Refining a minibinder against Nodulation protein L

The target, Nodulation protein L from Gammaproteobacteria, or possibly one domain of it: MCMSELEKMLNGIVYNCQCKALEKLREEASVLLRHFNNEPNSDLRHEILVNLGIKVPLDSCIIPPLDMSYGSHLSIGNQSYINSGALILDNGYVNIGSHVMIGPRVQIYTASHALDADRRIAGDEVAKPVTINDKAWIGGGAIILPGVTIGEGAVIGAGSVVTKDVASYDRVAGNPARSIIK

The starting binder, 63 residues long: SDPDEEARRQLDALRELAESTDDLEAIRSQAYEAFEAIGPVADPERRSEFLREVFGVMREARQ

Backbone model:
Amino acid sequence: MCMSELEKMLNGIVYNCQCKALEKLREEASVLLRHFNNEPNSDLRHEILVNLGIKVPLDSCIIPPLDMSYGSHLSIGNQSYINSGALILDNGYVNIGSHVMIGPRVQIYTASHALDADRRIAGDEVAKPVTINDKAWIGGGAIILPGVTIGEGAVIGAGSVVTKDVASYDRVAGNPARSIIK
Amino acid sequence: SDPDEEARRQLDALRELAESTDDLEAIRSQAYEAFEAIGPVADPERRSEFLREVFGVMREARQ
């Protein structure tokens, strides 16, 4: 059985980002995200997220504006908070645990274009999941790169660029982010 | 044409489709036509009312 481009994308296999089926999914997400970003009523904003396909509990909150690529590959645990201006490229899965605090303008990337220029022009892309475990605090303006796991209770300093996994209860800052509690 | 009238037209089409079929993909496709038609509606309260109606139809169709 041949894998679809969506299946390739979600399984970390090289896929073509120019695929029309993927383009349609991104277009659909953009329509609902525009409504989310213009909706003043918090209950209706939550319902828009559910209709996107985001698994979001009633006791978790995402503050607009929000930008996403697919809108349906994000899950969020209980009592988590995402502040305004988040960019979440959920080409791969983005799993956010419970009691997570995400500061404003945090950027989460799961997708990378090919490093080889000719393959990049041809549309080759790979997506790797990002996981943010329970009780983590992501400082405002931080950037999380594809494939990164943030350990339980970890703290990411504002404006940091996280290129590698962060150990549970560690505190990291900088570009690239490094532990600051040694 | 008037964005409010277009949004109503697309919502009415969605309701009619949902009453006539169990094809969830077709219903979803028409719901996205309605979502697009609702975007240009200038009054936020009217947009919200239209959105609630679309979500209501989708919720009922999924039961």
């Amino acid at each position: 059985m041949c894998m679809s481009e969506l299946e390739k994308m979600l399984n970390g296999i090289v896929y073509n980002c120019q695929c029309k089926a993927l383009e349609k999914l991104r277009e659909e997400a953009s329509v609902l995200l525009r409504h989310f970003n213009n909706e003043p009523n918090s209950d209706l904003r939550h319902e828009i997220l559910v209709n996107l396909g985001i698994k979001v509990p009633l006791d978790s909150c995402i503050i607009p504006p929000l930008d996403m690529s697919y809108g349906s590959h994000l899950s969020i645990g209980n009592q988590s908070y995402i502040n305004s201006g988040a960019l979440i490229l959920d080409n791969g899965y983005v799993n956010i645990g419970s009691h997570v605090m995400i500061g404003p303008r945090v950027q989460i990337y799961t997708a990378s274009h090919a490093l080889d220029a000719d393959r990049r022009i041809a549309g080759d892309e790979v997506a790797k999941p990002v996981t943010i475990n329970d009780k983590a605090w992501i400082g405002g303006g931080a950037i999380i790169l594809p494939g990164v796991t943030i350990g339980e209770g970890a703290v990411i300093g504002a404006g940091s660029v996280v290129t590698k996994d962060v150990a549970s209860y560690d505190r990291v800052a900088g570009n690239p982010a490094r532990s600051i509690i040694k | 044409s008037d964005p409010d009238e277009e949004a109503r037209r697309q919502l009415d089409a969605l309701r009619e489709l949902a009453e006539s079929t169990d094809d969830l993909e077709a219903i979803r496709s028409q719901a996205y036509e309605a979502f697009e038609a609702i975007g240009p509606v200038a009054d936020p309260e009217r947009r919200s009312e239209f959105l609630r109606e679309v979500f209501g139809v989708m919720r009922e169709a999924r039961q």

The site is a mostly helical patch where the target's Val31, Leu32, His35, Leu44 and Ile48 lie among polar residues such as Glu28, Glu39, Glu47 and Asn51. The binder meets it with its second and third helices. All structures and outcomes here come from computer prediction, and real binding may differ. Each round makes one or two swaps in the baseline, the best design so far, and is compared with it.

Round 1 makes the swap I38D, which scores far below the baseline. The binder's Ile38, on the second helix, rests against the target's His35, and with aspartate there the binder has no reliable predicted placement. A charged group is probably costly where a hydrocarbon side chain covered the ring. Ile38 stays.

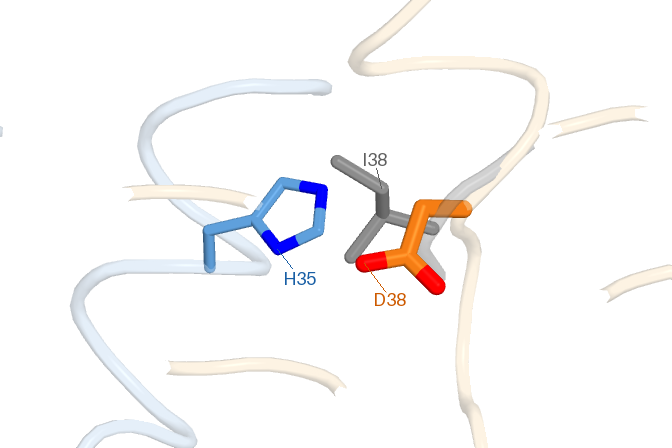
I38D beside the target's His35, with the old side chain in gray, the new one in orange and target residues in blue. Throughout, dashed lines are the polar contacts of just the one model drawn; only those that persist from model to model count as bonds in the text.

Round 2 combines Y32E and S48A, and lands far below the baseline. The binder's Tyr32 lies against the target's Glu28 and Leu32, while its Ser48, on the third helix, hydrogen-bonds to the target's Glu39. The variant's position on the target is uncertain. Trading a ring for an acid near another acid could hurt, as could losing the hydroxyl of serine. Neither swap is kept.

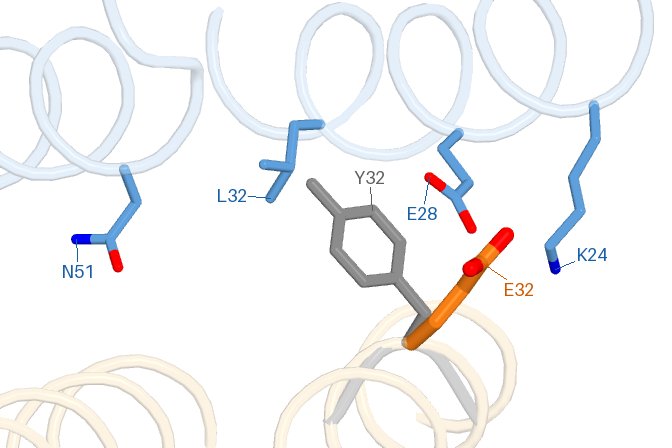
Y32E, overlaid on the earlier design's pose, with the target's Lys24, Glu28, Leu32 and Asn51.

With F55G and R59K, round 3 scores far below the baseline. On the third helix, the binder's Phe55 spans the target's Leu44, Glu47, Ile48 and Asn51, and its Arg59 forms a salt bridge with that same Glu47. No dependable complex is predicted after the swaps. Lysine preserves the charge, whereas glycine removes the ring and tends to loosen helices, making it the likelier cause, though it is not tested alone. Both are dropped.

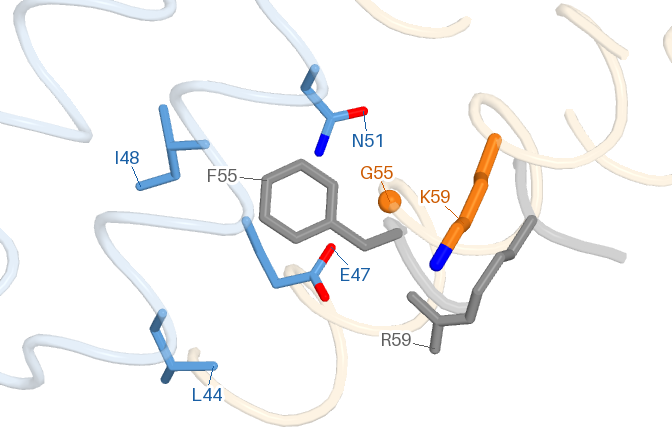
F55G and R59K with the target's Leu44, Glu47, Ile48 and Asn51.

Round 4 pairs Y32F with G39E and scores above the baseline. The binder's Phe32 covers the target's Glu28 and Leu32 as tyrosine did, so the hydroxyl seems dispensable. Further along the second helix, Gly39 only grazed the target's His35, but the new glutamate lies along the target's Arg34 and forms a salt bridge with it. That is a plausible source of the gain, although the swaps cannot be credited separately. Both enter the baseline.

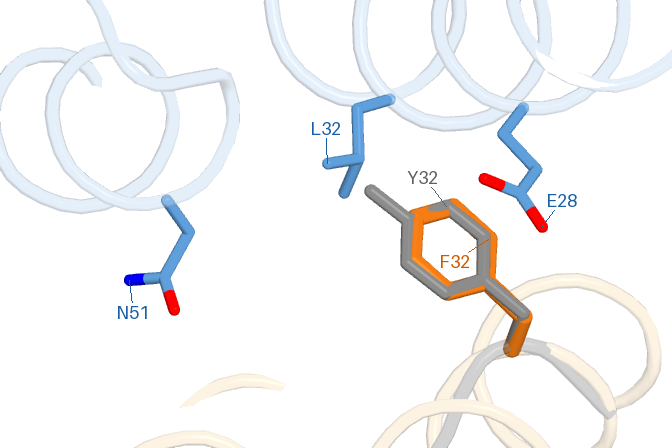
Y32F with the target's Glu28, Leu32 and Asn51.

In round 5, I38F and R59M together score below the baseline. The binder's Phe38 only brushes the target's His35, where isoleucine sat snugly, and neutral Met59 gives up the salt bridge to the target's Glu47. The binder's Arg52 takes over that bridge and its Arg47 reaches the target's His35, but its Glu39 and Leu51 lose their packing on the target's Arg34 and Leu44, respectively. The rearrangement apparently does not make up for the losses, and the baseline stands.

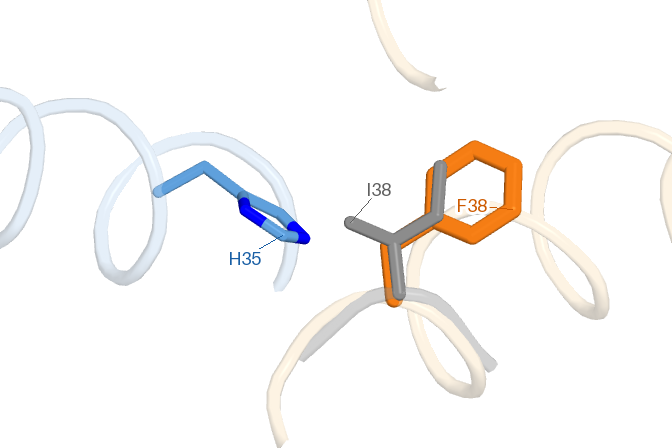
I38F next to the target's His35.

Round 6 tries S20A, which scores about level with the baseline. Position 20 is on the binder's first helix, and neither serine nor alanine makes lasting contact with the target, which likely explains the indifference. Serine is retained.

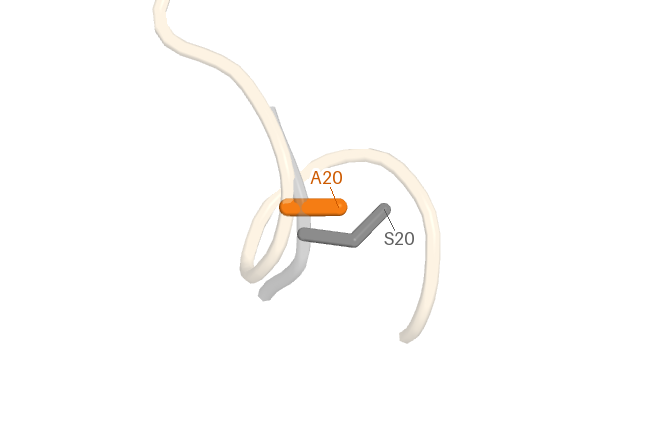
S20A, with no target residue near enough to draw.

The swaps of round 7, E39Q and R62F, put the design far below the baseline. The binder's Gln39 resembles glutamate in shape but lacks its charge, and it leaves the target's Arg34 to settle against His35. Near the end of the third helix, Arg62 had only skimmed the target's Asn51, and phenylalanine finds no steady partner. The lost salt bridge may matter, and so may an exposed oily ring. Neither swap goes forward.

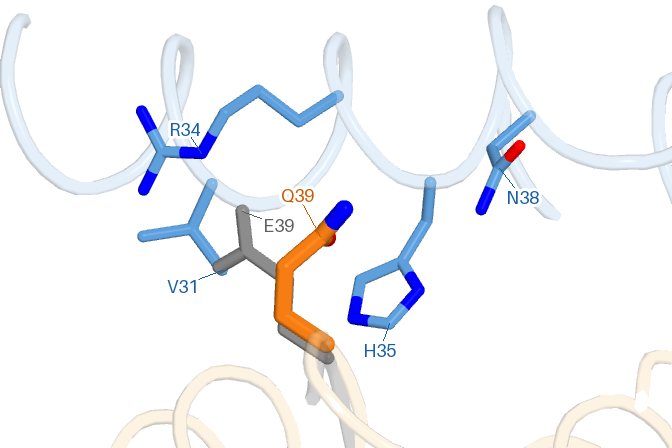
E39Q with the target's Val31, Arg34, His35 and Asn38.

Round 8 brings F32T and L51A, and the pair scores far below the baseline. The binder's Phe32 covers the target's Glu28 and Leu32, and its Leu51, on the third helix, fits against the target's His35 and Leu44. With both shortened, the binder cannot be placed with confidence. Presumably too much nonpolar surface is gone, though each swap's share is unknown. The larger residues remain.

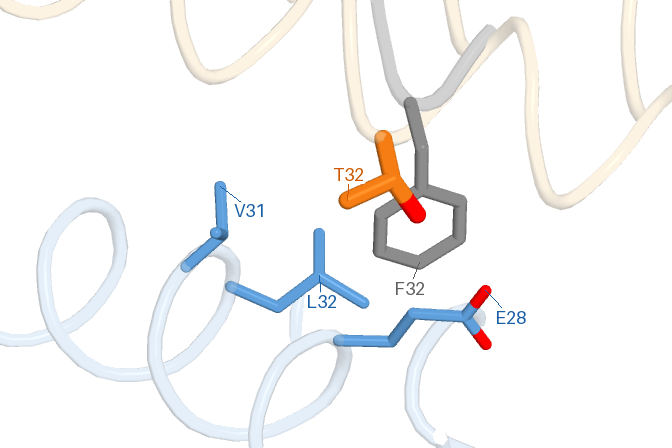
F32T with the target's Glu28, Val31 and Leu32.

R52L, alone in round 9, scores below the baseline. Arginine and leucine at this third-helix position both lean on the target's Leu44, so the contacts do not explain the drop. Perhaps the binder's positive charge is useful near the target's Glu47, which it reached in round 5. Arg52 is kept.

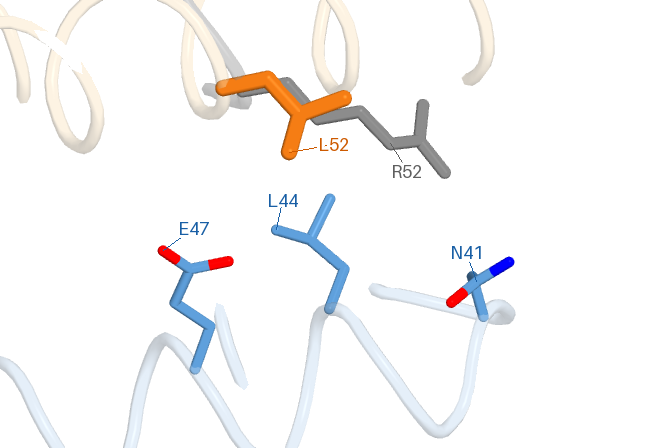
R52L with the target's Asn41, Leu44 and Glu47.

Round 10 tests F35M, and it scores above the baseline. Like the phenylalanine before it, the binder's Met35, on the second helix, presses on the target's Leu32 and keeps a backbone hydrogen bond with the target's His35. The differences lie around it: the binder's Phe32 now reaches the target's Val31, its Leu51 the target's Ile48, and its Phe55 the target's Leu32. A slimmer, flexible side chain seems to let both helices settle closer. Met35 joins the baseline.

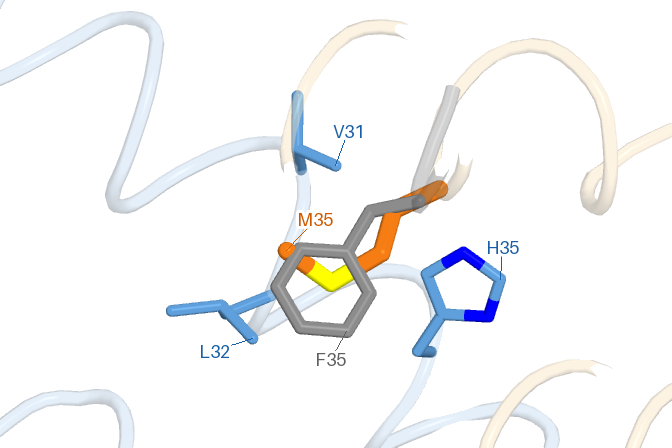
F35M with the target's Val31, Leu32 and His35.

Round 11, with R28E and S48R, falls far below the baseline. Reversing the charge of the binder's Arg28, on the second helix, breaks its salt bridge with the target's Glu28 and may introduce repulsion. The binder's Arg48 replaces serine's hydrogen bond with a salt bridge to the target's Glu39, and also lies against the target's Asn41 and Leu44. Yet the binder's Leu51 comes away from the target's Ile48, and its Arg52 from Leu44, suggesting that the new bulk displaces its neighbors. Both swaps are set aside.

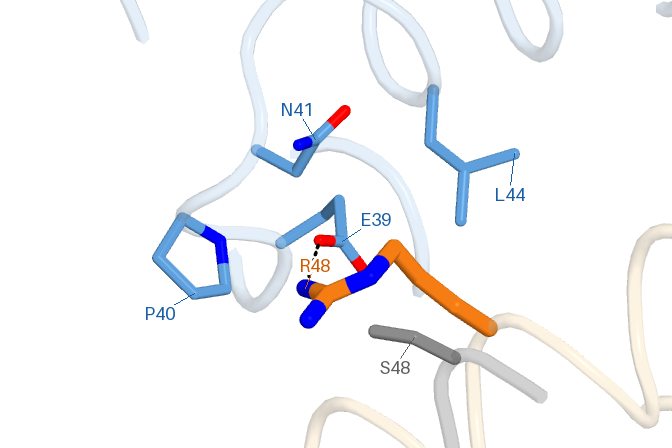
S48R with the target's Glu39, Pro40, Asn41 and Leu44.

Round 12 applies M35F and E36V, scoring below the baseline. The binder's Val36 touches the target's Val31 just as glutamate did. The restored Phe35 holds its old contacts and adds the target's Asn51, but the binder's Phe32 and Phe55 both lose the target's Leu32, and its Leu51 loses Ile48. This roughly mirrors round 10 and points to the ring as an obstacle, though valine may contribute. The baseline is unchanged.

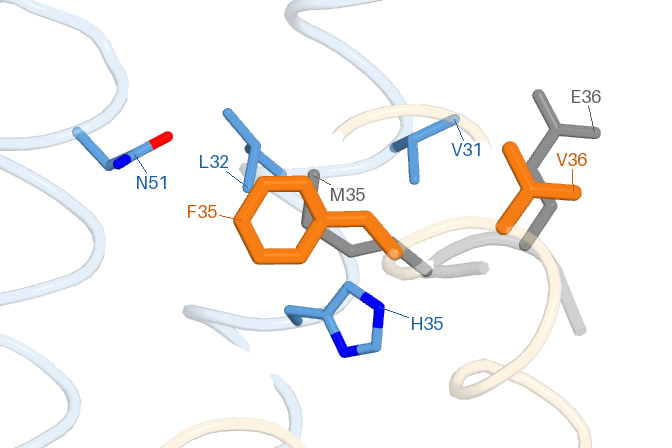
M35F and E36V with the target's Val31, Leu32, His35 and Asn51.

For round 13 the swaps are I38F and E39W, and the result is far below the baseline. The binder's Phe38 does rest on the target's His35 this time. Its Trp39 spreads over the target's Arg34, His35 and Asn38 but cannot form glutamate's salt bridge. The binder's Glu36 picks up a bridge to Arg34, while its Leu51 slips off His35. Adjacent large rings may crowd this spot despite the added contact, and neither is adopted.

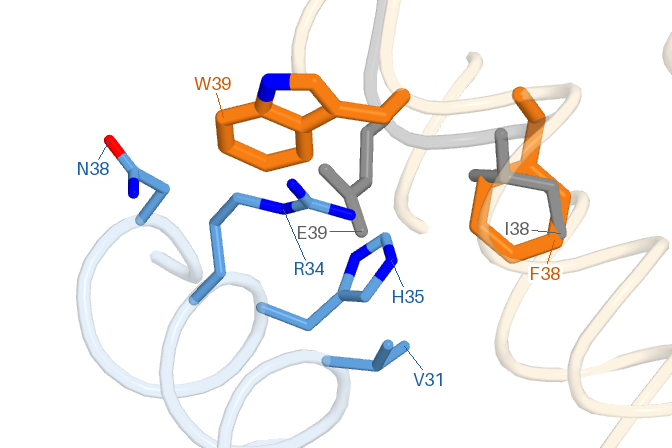
E39W and I38F with the target's Val31, Arg34, His35 and Asn38.

E25Q and E39D, in round 14, score below the baseline. The binder's Glu25, early in the second helix, by now has a salt bridge to the target's Lys24, which neutral glutamine loses. The binder's Asp39 still pairs with the target's Arg34 but, being a carbon shorter, no longer lies along Arg34 and His35. Either loss could account for the decline, and both glutamates stay.

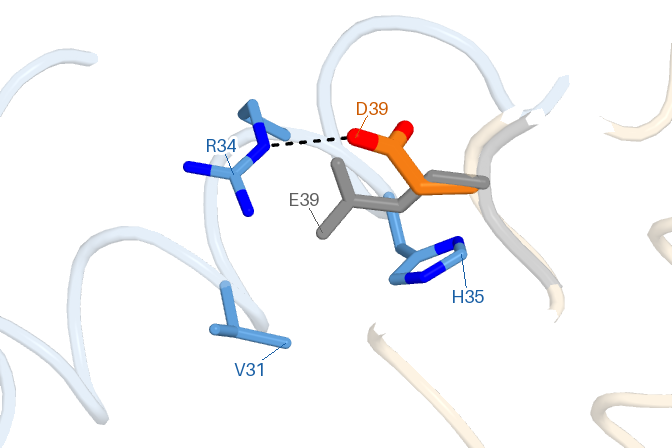
E39D with the target's Val31, Arg34 and His35.

Round 15 makes the swap E36R and scores much the same as the baseline. The binder's Arg36 maintains the contact with the target's Val31 and adds a salt bridge to the target's Glu27. Exposed salt bridges compete with water, which may be why this one brings no clear benefit. Glu36 remains.

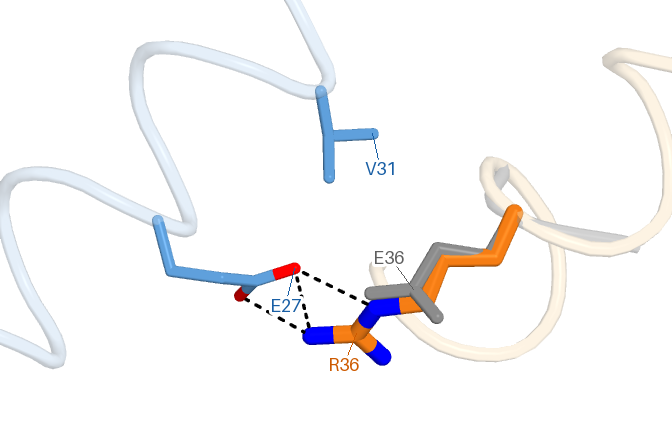
E36R with the target's Glu27 and Val31.

Round 16 joins E39A to F55T and comes out far below the baseline. The binder's Ala39 loses the salt bridge and hardly reaches the target's Arg34 and His35. Its Thr55 makes only glancing contact with the target's Leu44, Glu47 and Asn51, and misses Leu32 and Ile48. The binder's Met35 gains packing on the target's His35 and its Arg62 a hydrogen bond to the target's Asn51, but these apparently cannot offset the losses. Both swaps are discarded.

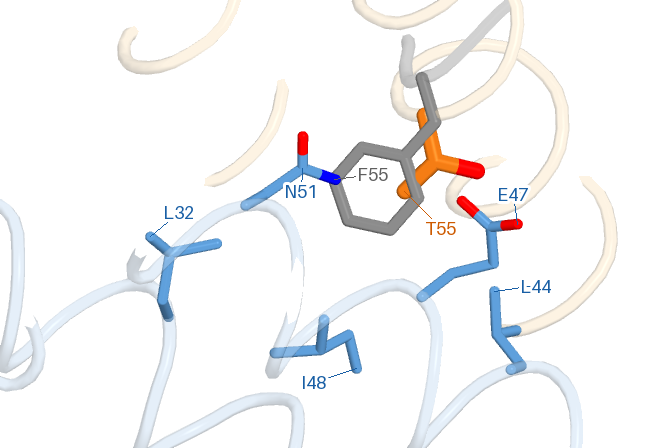
F55T with the target's Leu32, Leu44, Glu47, Ile48 and Asn51.

The best design overall comes from round 10 and carries Y32F, G39E and F35M. It scores far above the start, and its interface is predicted with confidence.

Its sequence: SDPDEEARRQLDALRELAESTDDLEAIRSQAFEAMEAIEPVADPERRSEFLREVFGVMREARQ

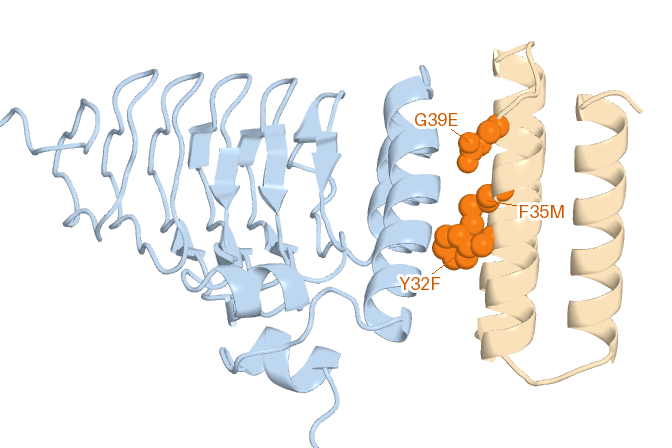
The whole final complex, with the target in pale blue, the binder in pale orange and the side chains that differ from the start as orange spheres.

For this target, the predictions favor a nonpolar center edged by matched charges. In the center, the binder's Phe32, Met35, Ile38, Leu51 and Phe55 cover the target's Val31, Leu32, His35, Leu44 and Ile48. The preferred pattern is aromatic rings at 32 and 55, branched hydrocarbons at 38 and 51, and flexible methionine rather than phenylalanine at 35.

At the edge, the favored design sets the binder's Glu39 against the target's Arg34, its Glu25 against Lys24, its Arg28 against Glu28 and its Arg59 against Glu47. Its small Ser48 hydrogen-bonds to the target's Glu39, and arginine is preferred to leucine at binder position 52. Binder positions 20 and 36 tolerate alanine and arginine, respectively.

The predictions argue against putting acids in the nonpolar center, shrinking its large side chains, giving up the charge pairs, or adding bulk at binder positions 38, 39 and 48. Much of that evidence comes from paired swaps, so the firmest lessons are the isolated ones: avoid aspartate at 38, keep arginine at 52 and choose methionine at 35.